The binder covers a long, largely hydrophobic strand of diaminopimelate epimerase from Actinomycetes, the helix that follows it, and a neighbouring patch of more polar loops. All structures and binding effects described here are model predictions, and experiments might show otherwise.

Target sequence: MLPEESATVAVGERSWPSRNVNMGNPHAVAFVDDLAHAGDLLSAPPVSPAAVYPDGVNVEFVVDRGPRHVAMRVHERGSGETRSCGTGACAVAVATARRDGTDPAVTGLPATYTVDLPGGTLTITEHPDGAVDMTGAAVIVAEGTIDPAWLEAAGG

Starting minibinder, 77 residues: SNNITILPLRILSVNIQKIIVELDGRPVASHMIIASREEFEIDVEVDVGPGRTIEIRVIAIVADPDDDSYHVKIEIR

In silico complex, binder last:
């Protein structure tokens, strides 16, 4: 079970508690009053104590937009601010469900959140078994046909 | 013949959140992408027993389809 609050995130004179969420990579999720309070995100926001994340952490800043609807900004570990971060959106949905009392492991029901990012919108569903589904716009990036005789010869 | 054959894909993704592979319109594999730039492999199981051409689609889940910052390179290994 992840700790609910494990570190403090700071930007200038402001600080917030953060929720620790692991999606295969570490996330510190901070609920803020205004996304502008995250500043320019040109450098990683300090997270204290630093020992909580010895290899760094992705930091998400989250505001409410309505029922089951939040918006976020993220500073990605090693990259800086990005317009979209799928694991970040998943981490935000997981943290928000715990804040809202909609944790699927407790309720027995899926929890679905709409997560707005600078680069668009993703829909995240956490299931009682711990699985997290992410949906968004679906784009066909490649299509074609497979000749089975060719594939048998190549794979053979 | 009675064959499941592997189509081994290597995919380089940029600014894509998830890849789904469909055969004849049916999802058969997917990969959630952790990093904004990621290279990974998908082994697609293909039933070649019917002996007829199989349609394949690779679908990217993105946050905004009108944002042209995403791309993918797909190779058969």
């Amino acid at each position: 079970m992840l700790p609910e609050e494990s570190a403090t995130v700071a930007v200038g004179e402001r600080s917030w508690p953060s929720r620790n969420v692991n999606m295969g990579n570490p996330h510190a999720v901070a609920f803020v009053d205004d996304l502008a309070h995250a500043g320019d995100l040109l450098s990683a926001p300090p997270v204290s104590p630093a020992a909580v994340y010895p290899d760094g952490v992705n930091v998400e800043f989250v505001v409410d937009r309505g029922p089951r609807h939040v918006a976020m900004r993220v500073h990605e570990r090693g990259s800086g601010e990005t317009r979209s971060c799928g694991t970040g959106a998943c981490a935000v949905a997981v943290a928000t469900a715990r804040r809202d009392g909609t944790d699927p492991a407790v309720t027995g029901l899926p929890a679905t959140y709409t997560v707005d990012l600078p680069g668009g919108t993703l829909t995240i569903t956490e299931h009682p078994d711990g699985a997290v589904d992410m949906t968004g716009a679906a784009v066909i990036v490649a299509e074609g046909t497979i000749d089975p005789a060719w594939l048998e010869a190549a794979g053979g | 013949s009675n064959n499941i054959t592997i189509l081994p894909l290597r995919i380089l993704s940029v600014n894509i959140q998830k890849i789904i592979v469909e055969l004849d319109g049916r999802p058969v594999a997917s990969h959630m992408i952790i990093a904004s730039r990621e290279e990974f492999e998908i082994d697609v199981e293909v039933d070649v027993g019917p002996g007829r051409t199989i349609e394949i689609r690779v679908i990217a889940i993105v946050a905004d389809p009108d944002d042209d910052s995403y791309h993918v390179k797909i190779e058969i290994r």

Each candidate alters the current lead, initially this starting design. Changed residues always belong to the binder, and the residues they touch belong to the target.

## Candidate 1

What follows from changing glycine 51 to isoleucine, isoleucine 54 to leucine and valine 58 to glutamate? Gly51 grazes Pro148, Ile54 pairs backbones with Ile146, and Val58 pairs with and rests against Val141 and Ala142.

The candidate comes out far behind in the prediction, with no reliable placement. Burying a charge along the paired strands is a plausible cause, though no change is isolated.

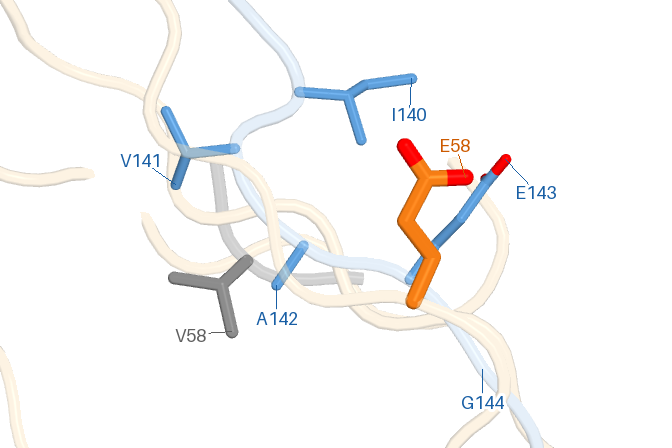
Valine 58 to glutamate, overlaid on the earlier pose near target Val141 and Ala142, with the old side chain gray, the new orange and the target blue. Throughout, dashed lines are the polar contacts of just the one model drawn; the description keeps to bonds found in a majority of the models.

## Candidate 2

How do glutamine 17 to arginine, lysine 18 to leucine and leucine 23 to methionine fare? Gln17 hydrogen-bonds to Gly86's backbone and touches Leu122 and Met134, Lys18 touches Met134, and Leu23 skims Ile146.

A much weaker binder is expected, and its position is uncertain. Arginine may be too long for the space glutamine occupies.

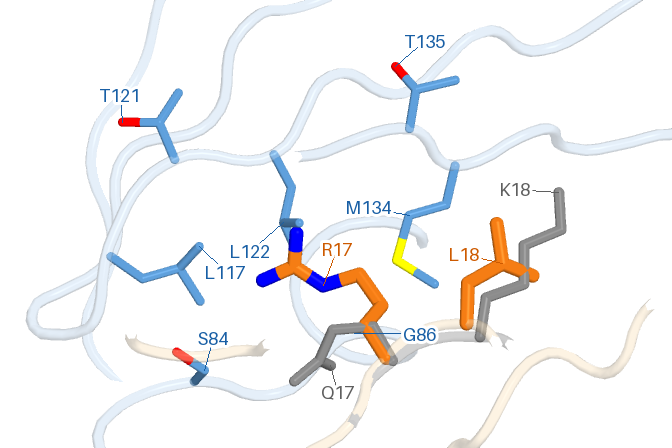
Glutamine 17 to arginine and lysine 18 to leucine, overlaid on the earlier pose near target Gly86 and Met134.

## Candidate 3

Binder Lys18 touches Met134, and binder Tyr70 touches Val139. What about lysine 18 to glutamate and tyrosine 70 to glutamine?

The prediction is about level, so the lead stays. Neither new residue keeps a steady contact, suggesting both old ones are dispensable.

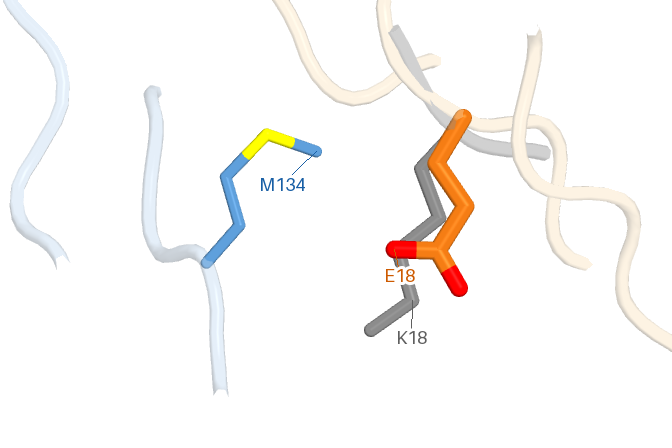
Lysine 18 to glutamate beside target Met134.

## Candidate 4

What comes of valine 72 to leucine and isoleucine 76 to tyrosine? The originals lie against Val141 and Trp150, respectively.

This candidate falls behind in the prediction. Both keep their partners, so the contacts leave the loss unexplained.

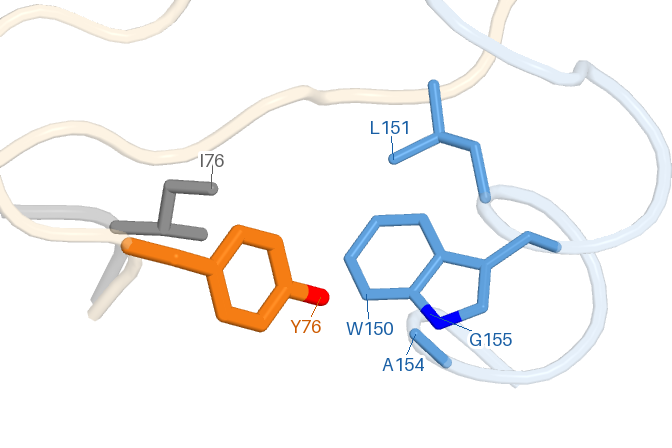
Isoleucine 76 to tyrosine beside target Trp150.

## Candidate 5

Do glycine 51 to serine and arginine 57 to lysine matter? Gly51 grazes Pro148, while Arg57 lies across Ile140 and Glu143.

Expected binding is about the same. Lys57 retains only Ile140, so the Glu143 contact may contribute little.

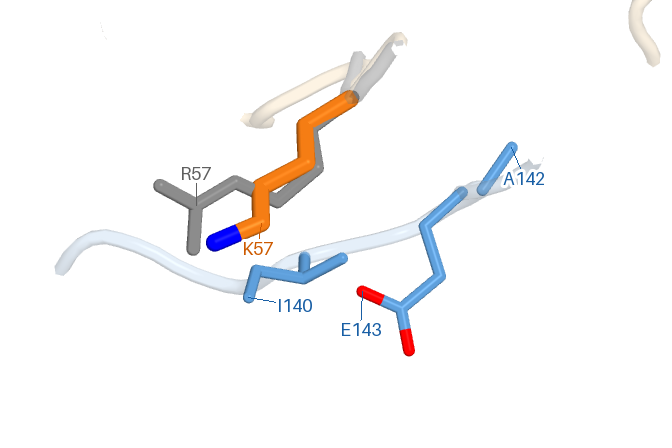
Arginine 57 to lysine near target Ile140 and Glu143.

## Candidate 6

What of isoleucine 56 to leucine, alanine 60 to valine and tyrosine 70 to phenylalanine? Ile56 pairs with Gly144 and touches it and Ile146. Ala60 pairs with Val139 and touches Val141, and Tyr70 touches Val139.

The candidate comes out level in the prediction. Backbone pairing and most packing survive, as might be expected of conservative swaps.

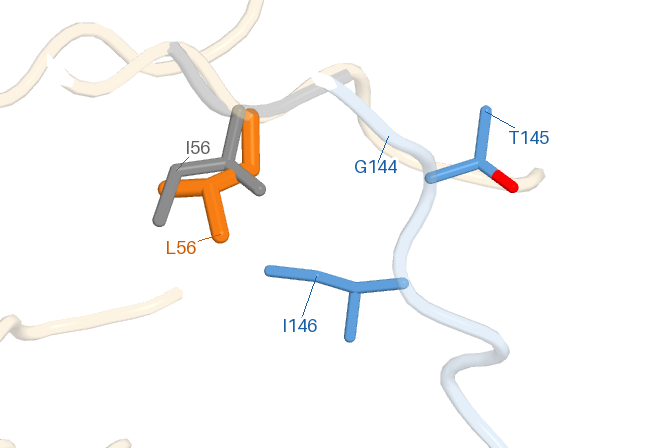
Isoleucine 56 to leucine near target Gly144 and Ile146.

## Candidate 7

How do isoleucine 61 to tyrosine and aspartate 64 to glutamate compare? Ile61 covers Thr135, Gly136 and Ala138, and Asp64 brushes Gly119 and Gly120.

This is expected to be a weaker binder. Tyr61 loses Gly136, and binder Met32 loses Cys90. The ring may fit poorly so near the target's backbone.

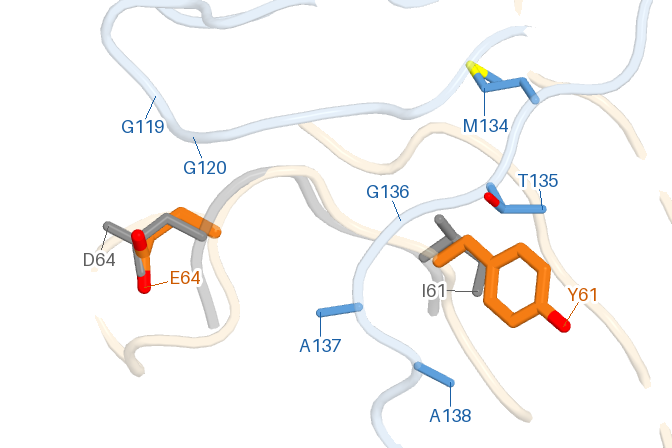
Isoleucine 61 to tyrosine and aspartate 64 to glutamate near target Gly119, Gly136 and Ala138.

## Candidate 8

What happens with leucine 7 to isoleucine, arginine 57 to tryptophan and proline 65 to tryptophan? Leu7 touches Leu151, Arg57 touches Ile140 and Glu143, and Pro65 touches Ala137.

The prediction puts it far behind, without a dependable binding arrangement. Two bulky rings may disrupt the strand pairing, but their effects cannot be separated.

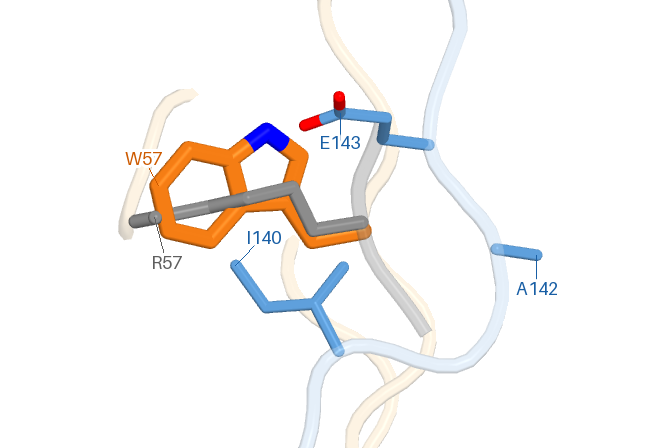
Arginine 57 to tryptophan near target Ile140 and Glu143.

## Candidate 9

Where do isoleucine 34 to leucine and tyrosine 70 to glutamate lead? Ile34 rests against Asn25 and Thr87, and Tyr70 against Val139.

Predicted binding hardly moves. Leu34 keeps only Asn25 and Glu70 has no steady partner, again suggesting that position 70 is tolerant.

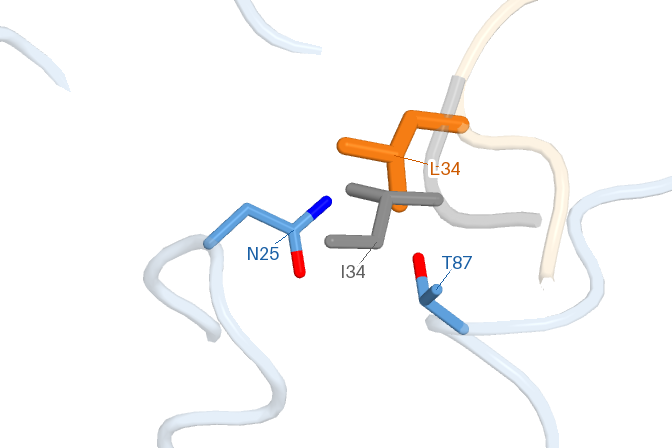
Isoleucine 34 to leucine near target Asn25 and Thr87.

## Candidate 10

What about lysine 18 to valine, serine 36 to alanine and valine 72 to leucine? Lys18 touches Met134, Ser36 grazes Glu76, and Val72 touches Val141.

A weaker binder is expected. Ala36 gains Thr82 and a backbone hydrogen bond to Glu76, but Val18 scarcely reaches Met134. Leu72 keeps Val141, yet its presence in candidate 4 too makes it a suspect.

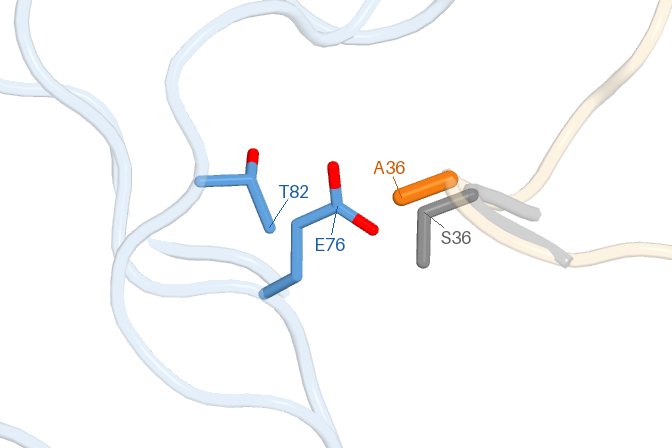
Serine 36 to alanine near target Glu76 and Thr82.

## Candidate 11

How do glutamine 17 to asparagine and alanine 60 to leucine fare? Gln17 meets Gly86, Leu122 and Met134, while Ala60 meets Val139 and Val141.

The pair comes out behind in the prediction. Those contacts persist and Asn17 adds a hydrogen bond to Ser84, but binder Tyr70 leaves Val139. Leu60 may crowd its neighbours.

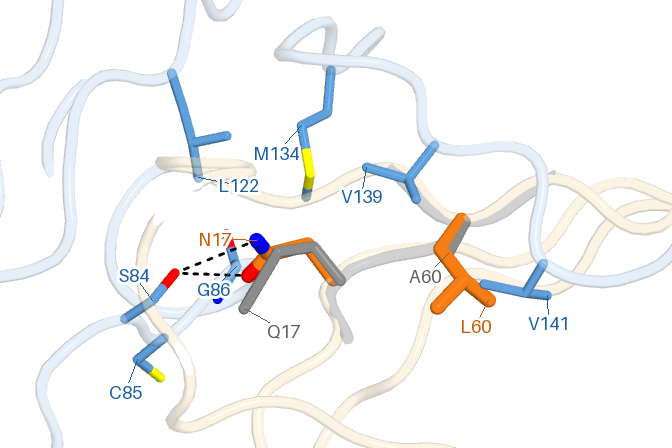
Glutamine 17 to asparagine and alanine 60 to leucine near target Ser84, Val139 and Val141.

## Candidate 12

What results from arginine 57 to isoleucine, alanine 60 to glutamate and aspartate 67 to asparagine? Arg57 touches Ile140 and Glu143, Ala60 meets Val139 and Val141, and Asp67 forms a salt bridge with Arg83.

It is expected to bind far more weakly and cannot be placed reliably. A charge among valines and the removal of a salt bridge could both contribute.

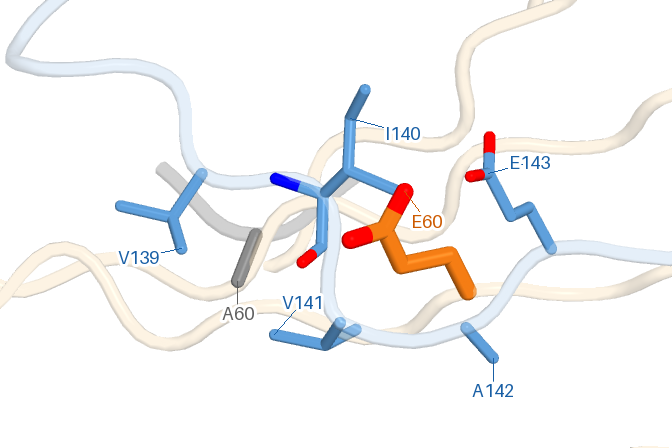
Alanine 60 to glutamate, overlaid on the earlier pose near target Val139 and Val141.

## Candidate 13

What of histidine 31 to lysine and isoleucine 34 to methionine? His31 has no lasting target contact, and Ile34 touches Asn25 and Thr87.

This candidate comes out ahead in the prediction and becomes the current lead. Met34 makes a backbone hydrogen bond to Asn25, while Lys31 remains unengaged. Flexible methionine may let the loop settle, though Lys31 could help indirectly.

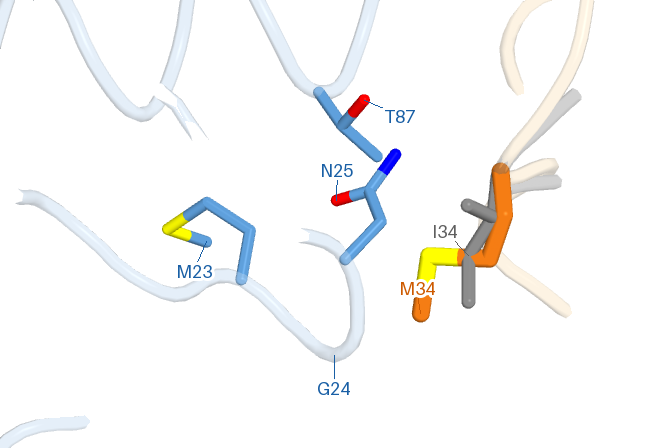
Isoleucine 34 to methionine near target Asn25 and Thr87.

## Candidate 14

How do glutamine 17 to phenylalanine and proline 65 to tryptophan compare? Gln17 hydrogen-bonds to Gly86 beside Leu122 and Met134, and Pro65 touches Ala137.

Weaker binding is expected. Phe17 adds packing against Ser84 and Cys85 but forfeits the hydrogen bond. Trp65 keeps Ala137, while binder Ala63 unpairs from Thr121. Packing apparently fails to replace these polar links.

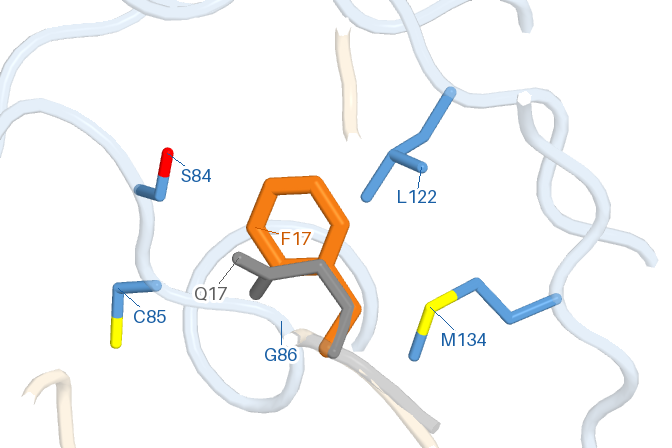
Glutamine 17 to phenylalanine near target Ser84 and Gly86.

## Candidate 15

What follows from methionine 34 to phenylalanine and arginine 52 to lysine? Met34 hydrogen-bonds to Asn25, and Arg52 skims Pro148.

In the prediction, this one trails. Phe34 touches Thr87 and moves its backbone hydrogen bond there, binder Met32 loses Thr87, and Lys52 stays marginal. The ring may pull the loop away from Asn25.

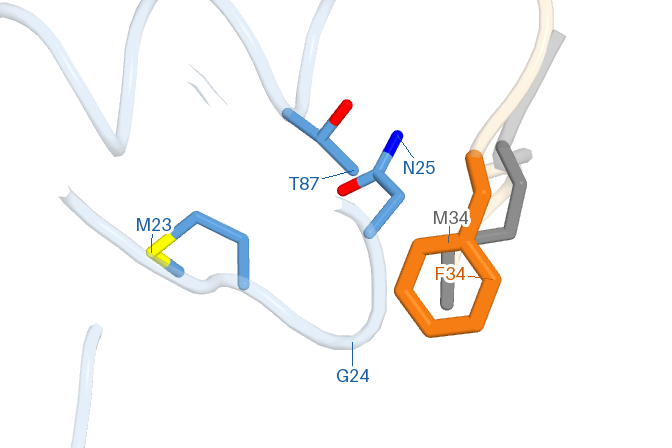
Methionine 34 to phenylalanine near target Asn25 and Thr87.

## Candidate 16

What about glutamine 17 to phenylalanine, isoleucine 33 to aspartate and methionine 34 to leucine? Gln17 and Met34 hydrogen-bond to Gly86 and Asn25, respectively, and Ile33 grazes Thr87.

The candidate lands far behind in the prediction. Both hydrogen bonds disappear, although Phe17 packs broadly and Leu34 pairs with Gly86. Asp33 may strand a charge near Met23, Cys90 and Met134.

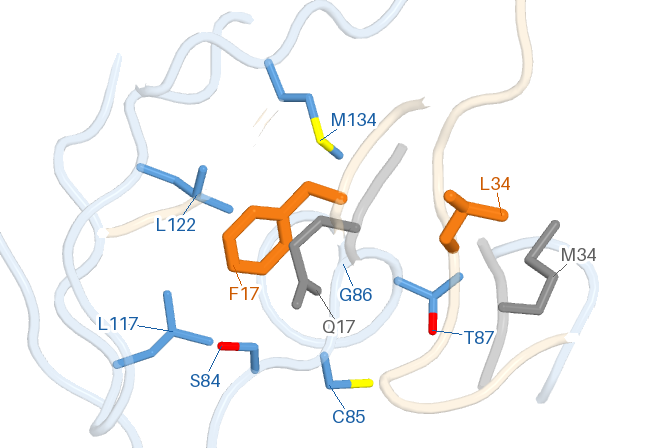
Glutamine 17 to phenylalanine and methionine 34 to leucine near target Gly86, Thr87 and Met134.

## Candidate 17

What comes of glutamine 17 to aspartate and isoleucine 33 to leucine? Gln17 meets Gly86, Leu122 and Met134, while Ile33 just reaches Thr87.

It is expected to be a stronger binder and takes over as the current lead. Asp17 keeps those contacts and adds a hydrogen bond to Ser84, and Leu33 pairs backbones with Thr87. A short carboxylate may suit this loop's hydrogen-bond donors, but neither change is tested alone.

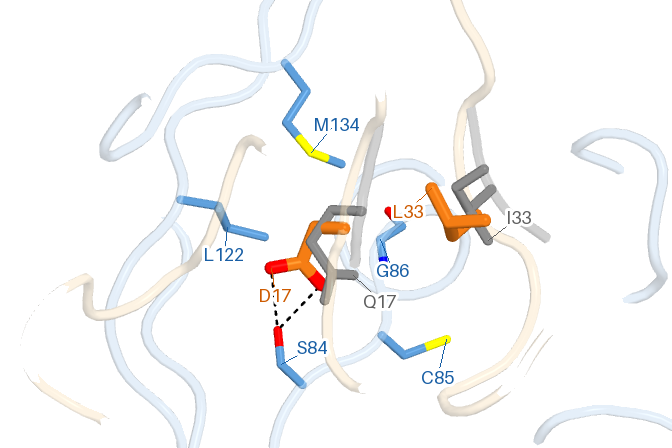
Glutamine 17 to aspartate and isoleucine 33 to leucine near target Ser84 and Gly86.

## Candidate 18

How do threonine 5 to arginine, lysine 18 to glutamine and glutamate 55 to arginine fare? Thr5 touches Leu151, Lys18 touches Met134, and Glu55 brushes Gly144 and Thr145.

The trio comes out ahead in the prediction and is carried forward. The old contacts persist, Arg5 adds a salt bridge with Glu152, and binder Leu7 gains Trp150. The charge pair is a plausible reason, though the other changes may contribute.

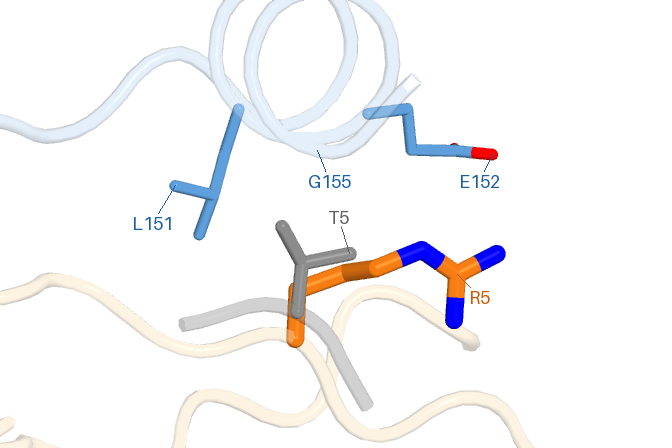
Threonine 5 to arginine near target Leu151 and Glu152.

## Candidate 19

What happens with arginine 5 to asparagine and methionine 34 to tyrosine? Arg5 touches Leu151 and bridges to Glu152, and Met34 now meets Gly24, Asn25 and Thr87.

A weaker binder is expected. Tyr34 preserves methionine's contacts, whereas Asn5 keeps only Leu151, which points to the lost salt bridge without proving it.

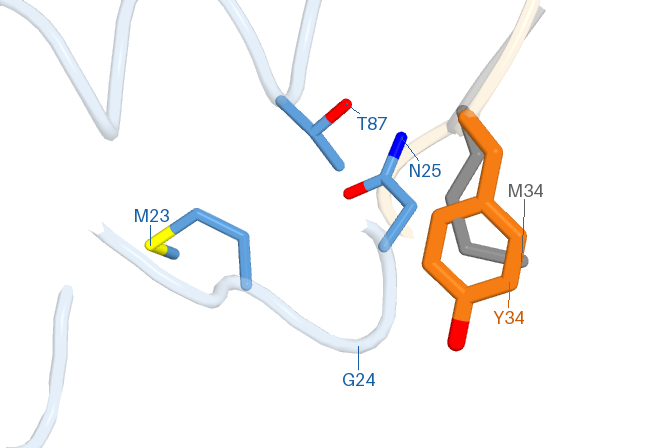
Methionine 34 to tyrosine near target Gly24, Asn25 and Thr87.

## What the target wants

Candidate 18 is the overall best, far ahead of the start in the prediction. It carries Arg5, Asp17, Gln18, Lys31, Leu33, Met34 and Arg55.

Final sequence: SNNIRILPLRILSVNIDQIIVELDGRPVASKMLMASREEFEIDVEVDVGPGRTIRIRVIAIVADPDDDSYHVKIEIR

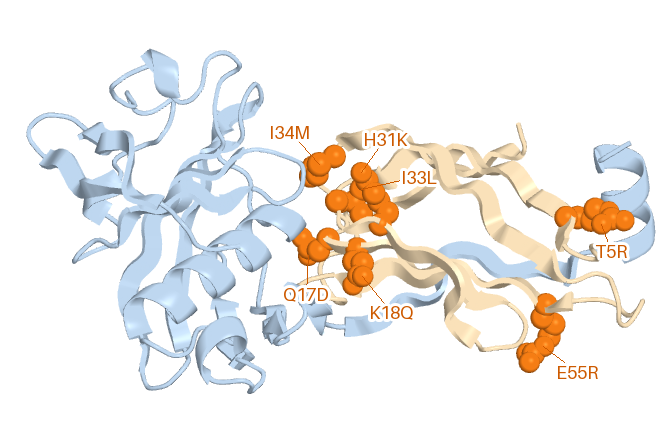
The final complex, with the target pale blue, the binder pale orange and side chains that differ from the start as orange spheres.

The predictions favor a binder strand, positions 54 to 62, paired along target Ala137 to Ile146. Modest hydrophobic side chains suit it: valine at 58, alanine or valine at 60 and isoleucine at 61. Against the target's helix they favor hydrophobic Leu7 and Ile76, with Arg5 reaching target Glu152.

At the polar loops, they favor binder Asp17 hydrogen-bonding to target Ser84 and Gly86, together with binder Met32, Leu33 and Met34 around target Thr87 and Asn25. Binder positions 18 and 70 appear more forgiving.

Although every candidate combines changes, the predictions argue against glutamate at binder positions 58 or 60, aspartate at 33, arginine or phenylalanine at 17, aromatic rings at 34, 61 or 65, and leucine at 60 or 72.